# Fitting a nanobody to a helix-turn-helix regulator

A methionine sits among valine, leucine and tyrosine side chains on our target, a helix-turn-helix transcriptional regulator from Pedobacter frigoris. Beside this greasy patch runs a polar helix carrying glutamate, arginine and glutamine. All structures and outcomes here are computed, and real binding may differ.

The target: MLNLKLSEIKNLEVFSDGNYIPPDMHVVTNFLELLEVHFRAEHGPEFYSKELKLNLEVLNGLTKCYLSKTVHRLIDERIHQEALKLLKYSTLNIKQISYELGVSDPTWFSRCFRKHEGISPRAFKKALSEKS

The starting nanobody: QVQLQESGGGLVQAGGSLRLSCATSTHSFSIYDMAWFRQAPGKEREFVAVLAAIGGITDYANSVKNRFTISRDNAKNTVYLQMNSLKPEDTAVYYCAAAWLVLGSRSAESYDNWGQGTQVTVSS

Predicted starting complex, target first:
Amino acid sequence: MLNLKLSEIKNLEVFSDGNYIPPDMHVVTNFLELLEVHFRAEHGPEFYSKELKLNLEVLNGLTKCYLSKTVHRLIDERIHQEALKLLKYSTLNIKQISYELGVSDPTWFSRCFRKHEGISPRAFKKALSEKS
Amino acid sequence: QVQLQESGGGLVQAGGSLRLSCATSTHSFSIYDMAWFRQAPGKEREFVAVLAAIGGITDYANSVKNRFTISRDNAKNTVYLQMNSLKPEDTAVYYCAAAWLVLGSRSAESYDNWGQGTQVTVSS
Repeated sequence: MLNLKLSEIKNLEVFSDGNYIPPDMHVVTNFLELLEVHFRAEHGPEFYSKELKLNLEVLNGLTKCYLSKTVHRLIDERIHQEALKLLKYSTLNIKQISYELGVSDPTWFSRCFRKHEGISPRAFKKALSEKS
Repeated sequence: QVQLQESGGGLVQAGGSLRLSCATSTHSFSIYDMAWFRQAPGKEREFVAVLAAIGGITDYANSVKNRFTISRDNAKNTVYLQMNSLKPEDTAVYYCAAAWLVLGSRSAESYDNWGQGTQVTVSS
């Protein structure tokens, strides 16, 4: 079962007994739910702000408030997390992983990956096999 | 990538207390959901507690509610599980788990970073 979406809890005011969920935090959790569905195809922050019927500036204010990160940064990080999973658990090569993540240029994918991890995707995959 | 190291397990008598610790290797651990799972011999790994990154929200399995408390110390990059009023049924290997923004998921399949586990044995 995937994560229980906060939108599935009526009124979204309380996550569990003793927790308070501020009303504007729901905007951020709704963004994260949209991101999970669309991150492979929709890399631009404006898609998400449009779907939430918000100014991107407002959405960025909320993601910074609750997560200390911009919408763009959160999108990049979600794509990167998936890249890590594909390198760890799939047989896909670097070009196939890039394609799966909606990145048409494998060279660009590798540069972005290195920016996150400090090493290339190939070096990362080699390090994984040496640890197992 | 995130590496997790549990400590604090051991043998304790029923009614006693233990505090488990989970040290993490990442400076960005504040945006990871952190959870504890446990596995008794011959049983499936089961959810114990989670501390969601967003909002600092906690959730607990019914079997441990009001006895266990999950918390974090961001300065030490460490998550704790305070276990009070321990019962023999709490005997298990306890695992620390982490995942990027999974909204307090109770499902082990949502977590892609796991520690090695620490044994907790509660004698009657």

Numbering runs sequentially along each chain, without an antibody scheme. Each step mutates the incumbent, the best nanobody so far, usually in its binding loops, CDR1 to CDR3.

## CDR2 and the patch around Met25

Would a variant with I54E, W100N and S110F outcompete the starting design? No, it is predicted to lose heavily. The binder's Ile54 rests against target Met25, Val28, Tyr66 and Leu67, its Trp100 lies along Glu77, Arg78 and Gln81, and its Ser110 grazes Asn3. The variant finds no reliable placement, perhaps because it puts charge in a greasy patch while removing a broad ring.

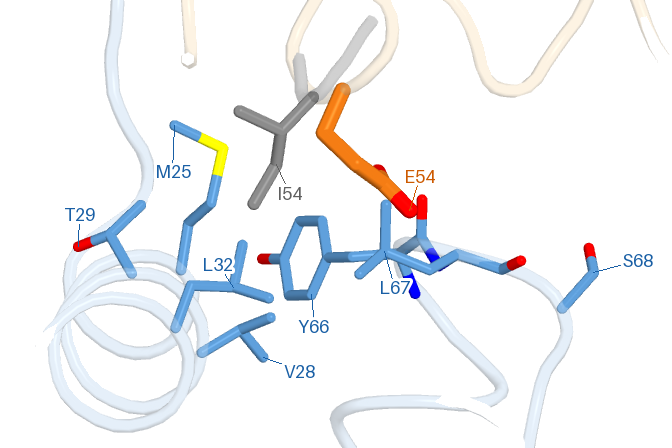
I54E, laid onto the earlier pose, with the old side chain gray, the new one orange, and target residues including Met25 and Leu67 blue. Only one of the repeated predictions is pictured each time, with dashes for its possible hydrogen bonds; a bond that most other predictions lack is treated as absent in the text.

Do I54Y, I57V and S110H together raise affinity, lower it or leave it alone? They are predicted to lower it sharply. The binder's Ile57 normally meets target Phe15, Ile21 and Met25. Valine has less reach, and tyrosine adds bulk at 54, but without a trustworthy pose neither can be singled out.

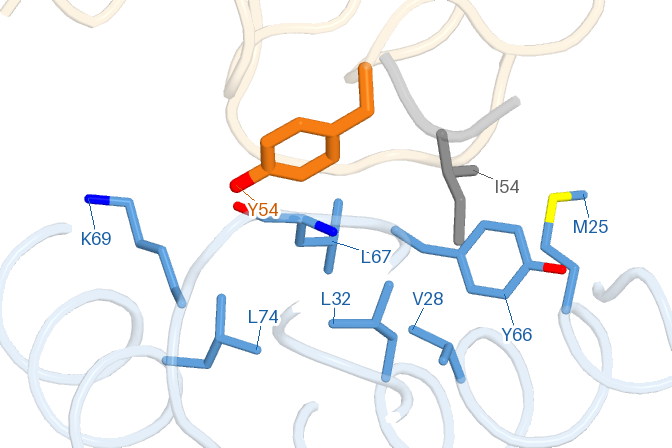
I54Y on the earlier pose, near target Met25, Tyr66 and Leu67.

Would I54L alone hurt binding? Yes, it is predicted to hurt badly. Leucine matches isoleucine in size and greasiness, branching one carbon farther out, yet this variant has no dependable pose. The contacts do not explain so large an effect.

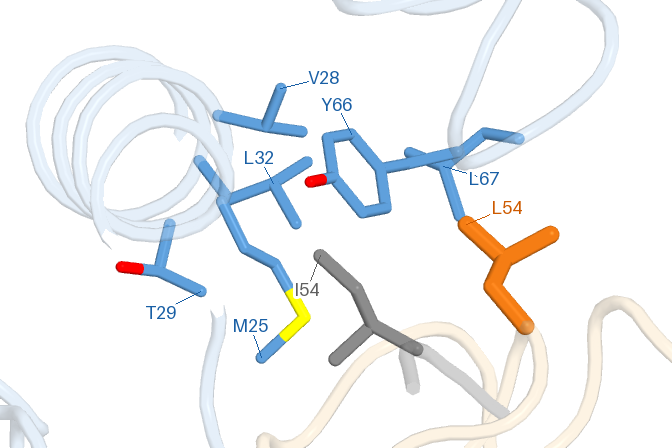
I54L on the earlier pose, beside target Met25, Val28 and Leu67.

Could I54Y by itself beat the incumbent? No, it would plausibly lose by far. The model cannot settle the complex, which suggests that a large, hydroxyl-tipped ring is awkward between the target's Met25 and Leu67.

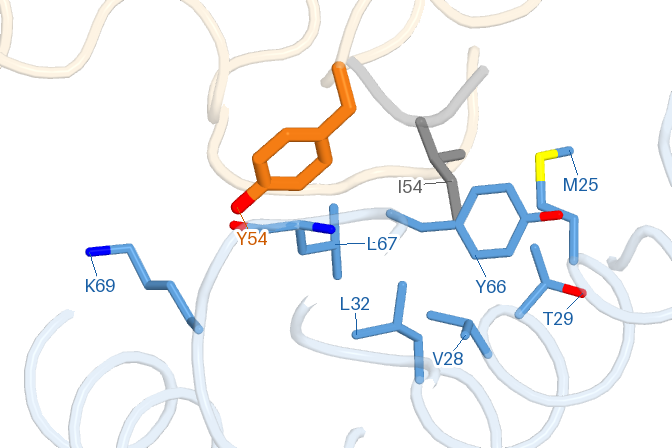
I54Y on the earlier pose, among target Val28, Tyr66 and Leu67.

How would you class T58S, S110P and N113Q? As a set, they reduce predicted affinity. The binder loses light touches from position 58 to target Phe15 and Asn19, and from 110 to Asn3, while 113 still brushes Lys88. Its Ile57 also comes off Phe15, so small losses at the rim may add up.

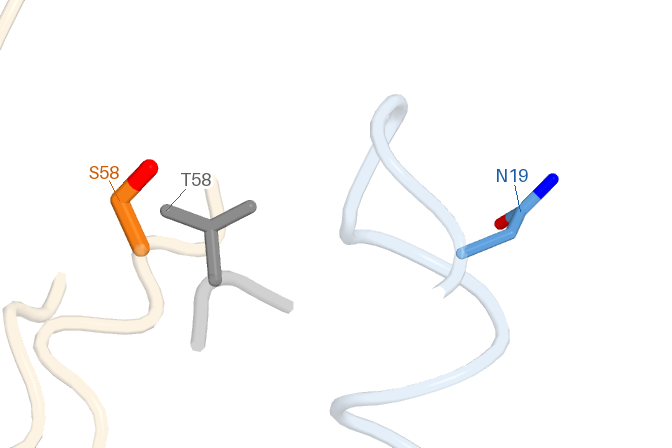
T58S beside target Asn19.

Does G55R harm the binder's grip? Yes, severely, according to the prediction. The binder's Gly55 just skims target Met25, and with arginine there no convincing pose emerges. The spot may lack room for a long side chain, or CDR2 may need glycine's flexible backbone.

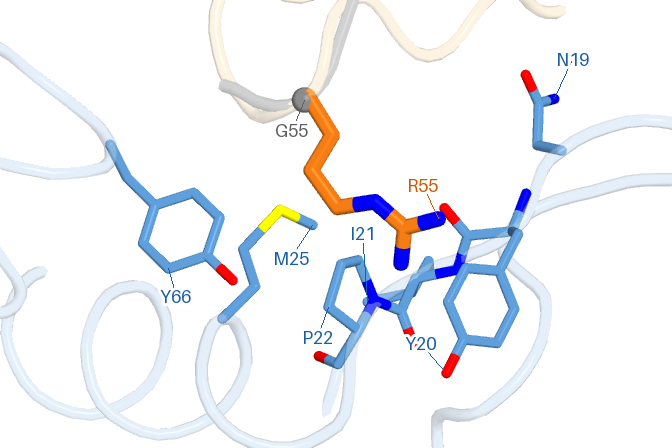
G55R on the earlier pose, near target Ile21, Pro22 and Met25.

## CDR3 and its neighbouring loops

Would L101I, L103N and S105D win the target from the incumbent? No, the expected result is a heavy defeat. The binder's Leu101 leans on target Leu67 and its Leu103 on Thr29, while Ser105 has no lasting partner. Reshaping one leucine and making the other polar may weaken this nonpolar footing, though the variant's placement is too uncertain to tell.

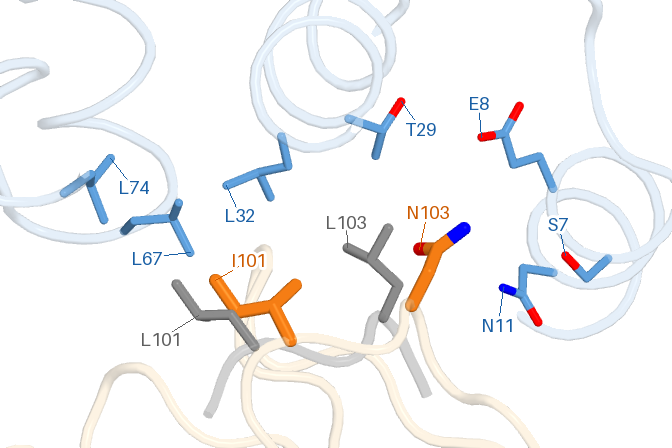
L103N and L101I, with target Thr29, Leu32 and Leu67.

Where do I57S, L103F and G104P leave affinity? Much lower, as modelled, and with no credible pose. Serine gives up the binder's greasy surface toward target Phe15, Ile21 and Met25, phenylalanine adds bulk near Thr29, and proline constrains a backbone that passes close to Phe15. Any of these could contribute.

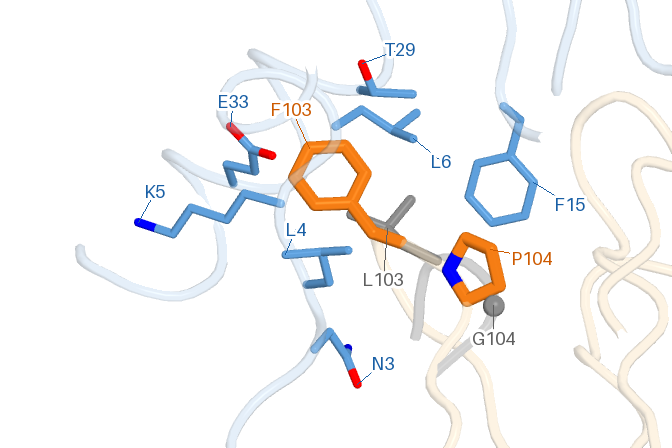
L103F and G104P on the earlier pose, near target Phe15 and Thr29.

Would Y32S, I57S and L101T weaken binding? Yes, a steep drop is predicted. The binder's Tyr32 hydrogen-bonds to target Gln81, a reach serine probably cannot match, and threonine offers Leu67 less carbon than leucine does. With all three loops trimmed, the model finds no secure arrangement.

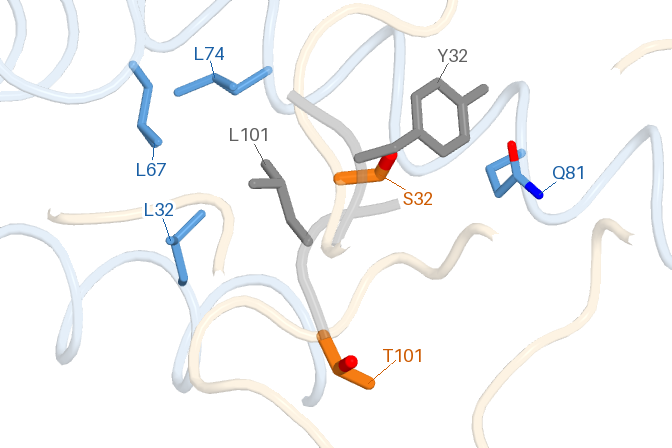
L101T and Y32S, with target Leu67, Leu74 and Gln81.

Can I54T, W100V and L103Y displace the incumbent? No, they plausibly fall far behind, and the pose becomes uncertain. Threonine brings a hydroxyl to the target's Met25 patch, and tyrosine enlarges the contact with Thr29. Valine cannot reproduce the hydrogen bond from the binder's Trp100 to target Glu77.

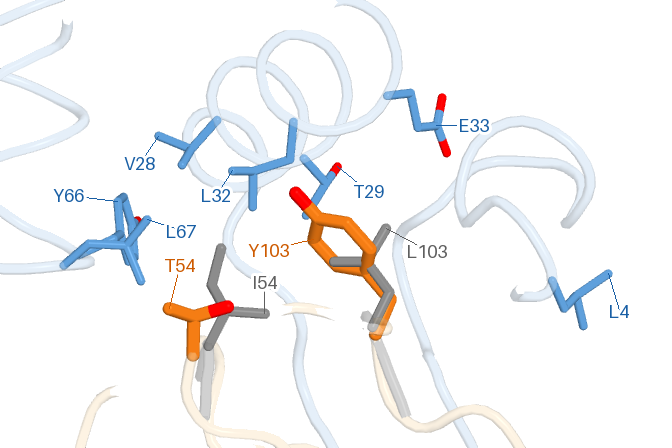
I54T and L103Y on the earlier pose, near target Val28, Thr29 and Leu67.

Are G55D, L101F and S110G helpful, harmful or neutral for affinity? Strongly harmful, in the prediction. Aspartate adds charge beside target Met25, phenylalanine replaces the leucine against Leu67, and glycine removes a side chain near Asn3. Crowding could be involved, but no firm pose is available to show it.

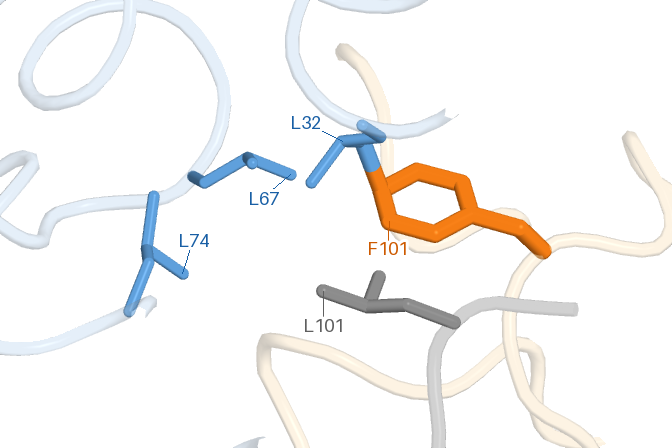
L101F among target Leu32, Leu67 and Leu74.

Is there a cost to Y32G, V102E and G104V? Yes, a large predicted one, with no well-defined complex. Glycine at 32 removes the ring and its bond to target Gln81. The binder's Val102 has no regular partner and Gly104 only skirts Phe15, so those mutations might act through loop shape.

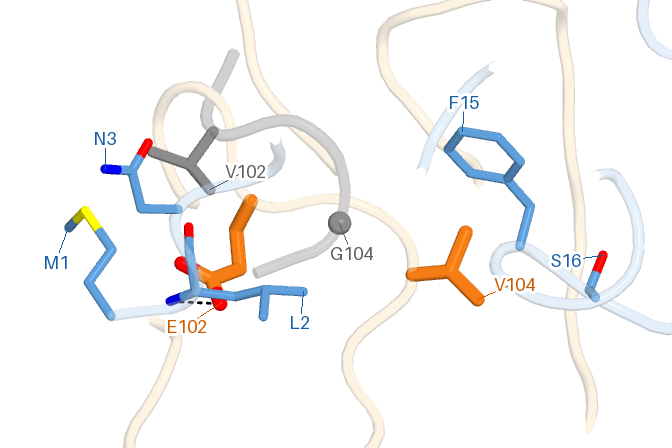
G104V and V102E, near target Asn3, Phe15 and Ser16.

Would Y32F, W100F and L103I outdo the incumbent? No, they are expected to do far worse. Both aromatic swaps keep a ring but drop a hydrogen-bonding group, toward target Gln81 and Glu77 respectively, while isoleucine reshapes the contact with Thr29. No reliable pose forms, so even conservative swaps can be disruptive together.

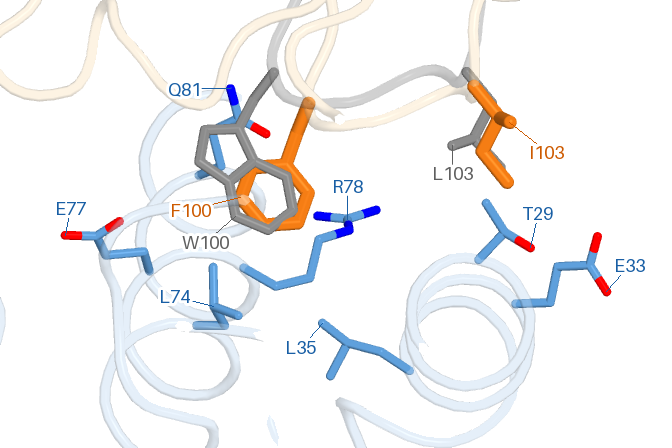
W100F and L103I, with target Thr29, Glu77, Arg78 and Gln81.

## CDR1 and the polar helix

Which way do I31T, Y32F and I57R move affinity? Strongly upward, by prediction, and this variant becomes the incumbent. The pose shifts. The binder's Thr31 keeps isoleucine's contact with target Lys69 and adds hydrogen bonds to Lys69 and Glu77, as a small hydroxyl between charged groups can. The binder's Gln1 also gains a hydrogen bond to target Lys88.

Meanwhile, the binder's Phe32 only brushes target Gln81, and its Arg57 leaves Phe15 and Ile21, merely grazing Met25. The new polar bonds may outweigh those losses, but no single mutation can claim the gain.

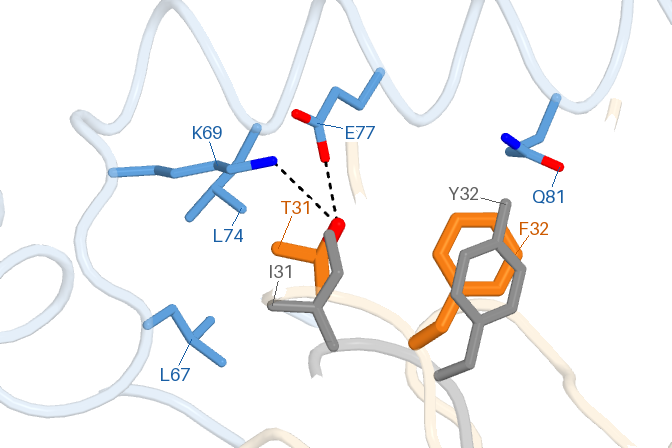
I31T and Y32F, with target Lys69, Glu77 and Gln81.

Would adding G55L, W100Y and D112E hurt? Yes, the predicted damage is large and the pose unresolved. The binder's Trp100 now covers target Leu74 as well as Glu77, Arg78 and Gln81, and tyrosine may fail to match its breadth or its bond to Glu77. Leucine could also crowd Met25 and Tyr66, while position 112 has only a faint contact with Lys85.

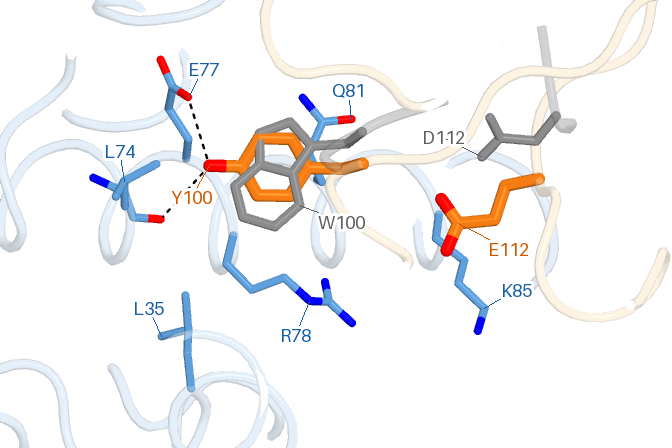
W100Y and D112E, with target Leu74, Glu77, Gln81 and Lys85.

## CDR2 and the loops around it

Would S28R, I54L and R57Y outcompete the incumbent? No, they would plausibly lose by a wide margin. The binder's Ser28 sits lightly against target Lys69, Arg73 and Glu77, where arginine could meet repulsion from the basic side chains. The other mutations both border Met25, and with no stable placement the cause stays open.

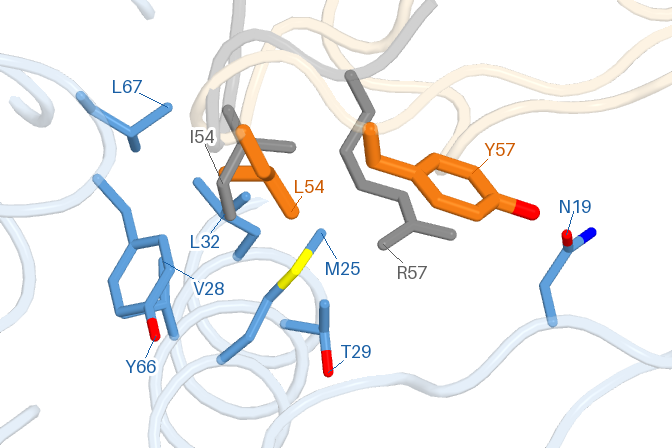
I54L and R57Y, near target Asn19, Met25 and Tyr66.

How does I54L alone rate on this incumbent? It enhances predicted affinity and is carried forward. The binder's Leu54 keeps isoleucine's partners, target Met25, Val28, Tyr66 and Leu67, and its Arg57 now settles against Asn19. The same mutation fares badly on the starting design, so the shifted pose may be what accommodates leucine. This also suggests that the previous step's loss involves S28R, R57Y or both.

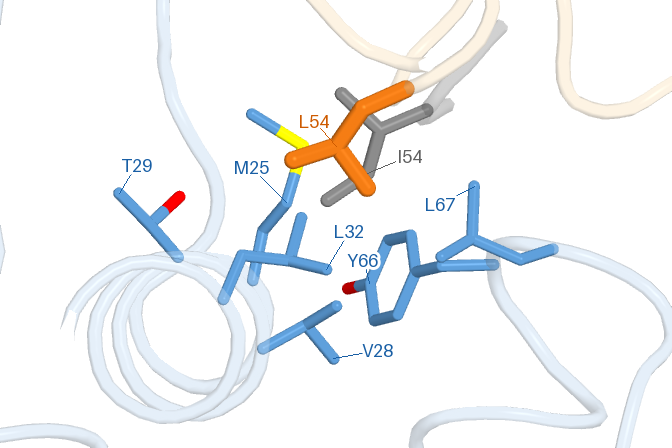
I54L among target Met25, Val28, Tyr66 and Leu67.

Do F32L, G55A and L103F loosen the hold? Yes, they are predicted to, and the incumbent stays. The binder's Ala55 presses on target Met25 and its Phe103 on Leu32, both firmer contacts than before, but position 32 loses Gln81 and the pose moves. The binder's Thr31 loses its bond to Lys69, Leu54 leaves Val28 and Arg57 leaves Asn19. Local gains apparently cost more elsewhere.

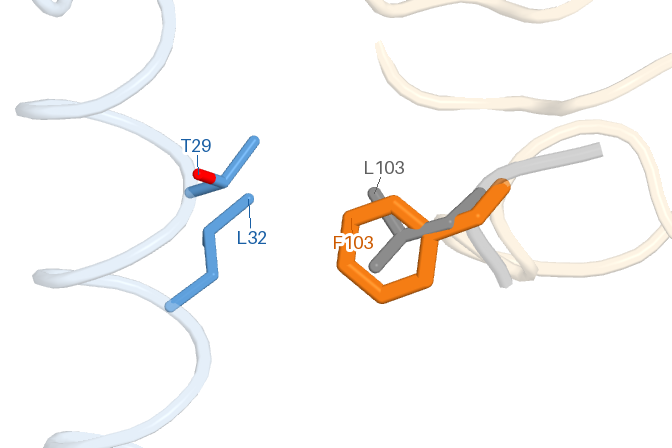
L103F beside target Thr29 and Leu32.

## The whole interface

The best design carries I31T, Y32F, I54L and I57R. It is predicted to bind far better than the start, with a confidently modelled interface.

Its sequence: QVQLQESGGGLVQAGGSLRLSCATSTHSFSTFDMAWFRQAPGKEREFVAVLAALGGRTDYANSVKNRFTISRDNAKNTVYLQMNSLKPEDTAVYYCAAAWLVLGSRSAESYDNWGQGTQVTVSS

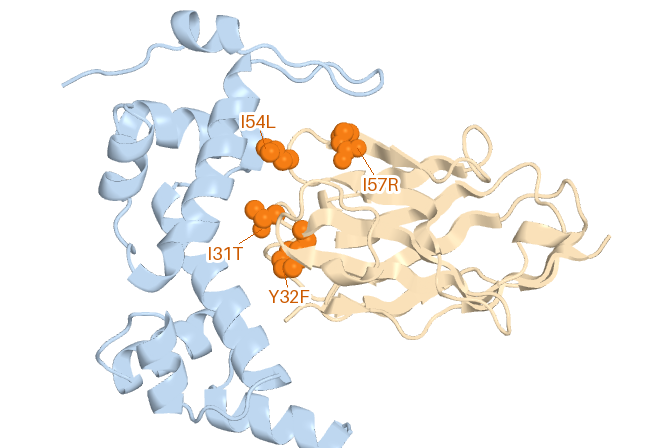
The final complex, with the target pale blue, the binder pale orange and the mutated side chains as orange spheres.

On the greasy patch, the predictions favor aliphatic side chains: binder Leu54 against target Met25, Val28, Tyr66 and Leu67, and Leu101 against Leu32 and Leu67. The choice between leucine and isoleucine at 54 depends on the rest of the binder.

Along the polar helix, they favor the broad ring of binder Trp100, which spans target Leu74, Glu77, Arg78 and Gln81 and hydrogen-bonds to Glu77. Beside it, a small hydroxyl at 31 bonds to Lys69 and Glu77. At the edges, binder Arg57 meets target Asn19, while framework Gln1 bonds to Lys88 and, through a backbone contact, to Glu117, and rests on Phe124.

The predictions argue against tyrosine at 54 and arginine at 55, each costly alone on the starting design. Every variant replacing Gly55, Trp100, Leu101 or Leu103 also loses, although the last three are only ever changed alongside other positions, so keeping them is the cautious choice.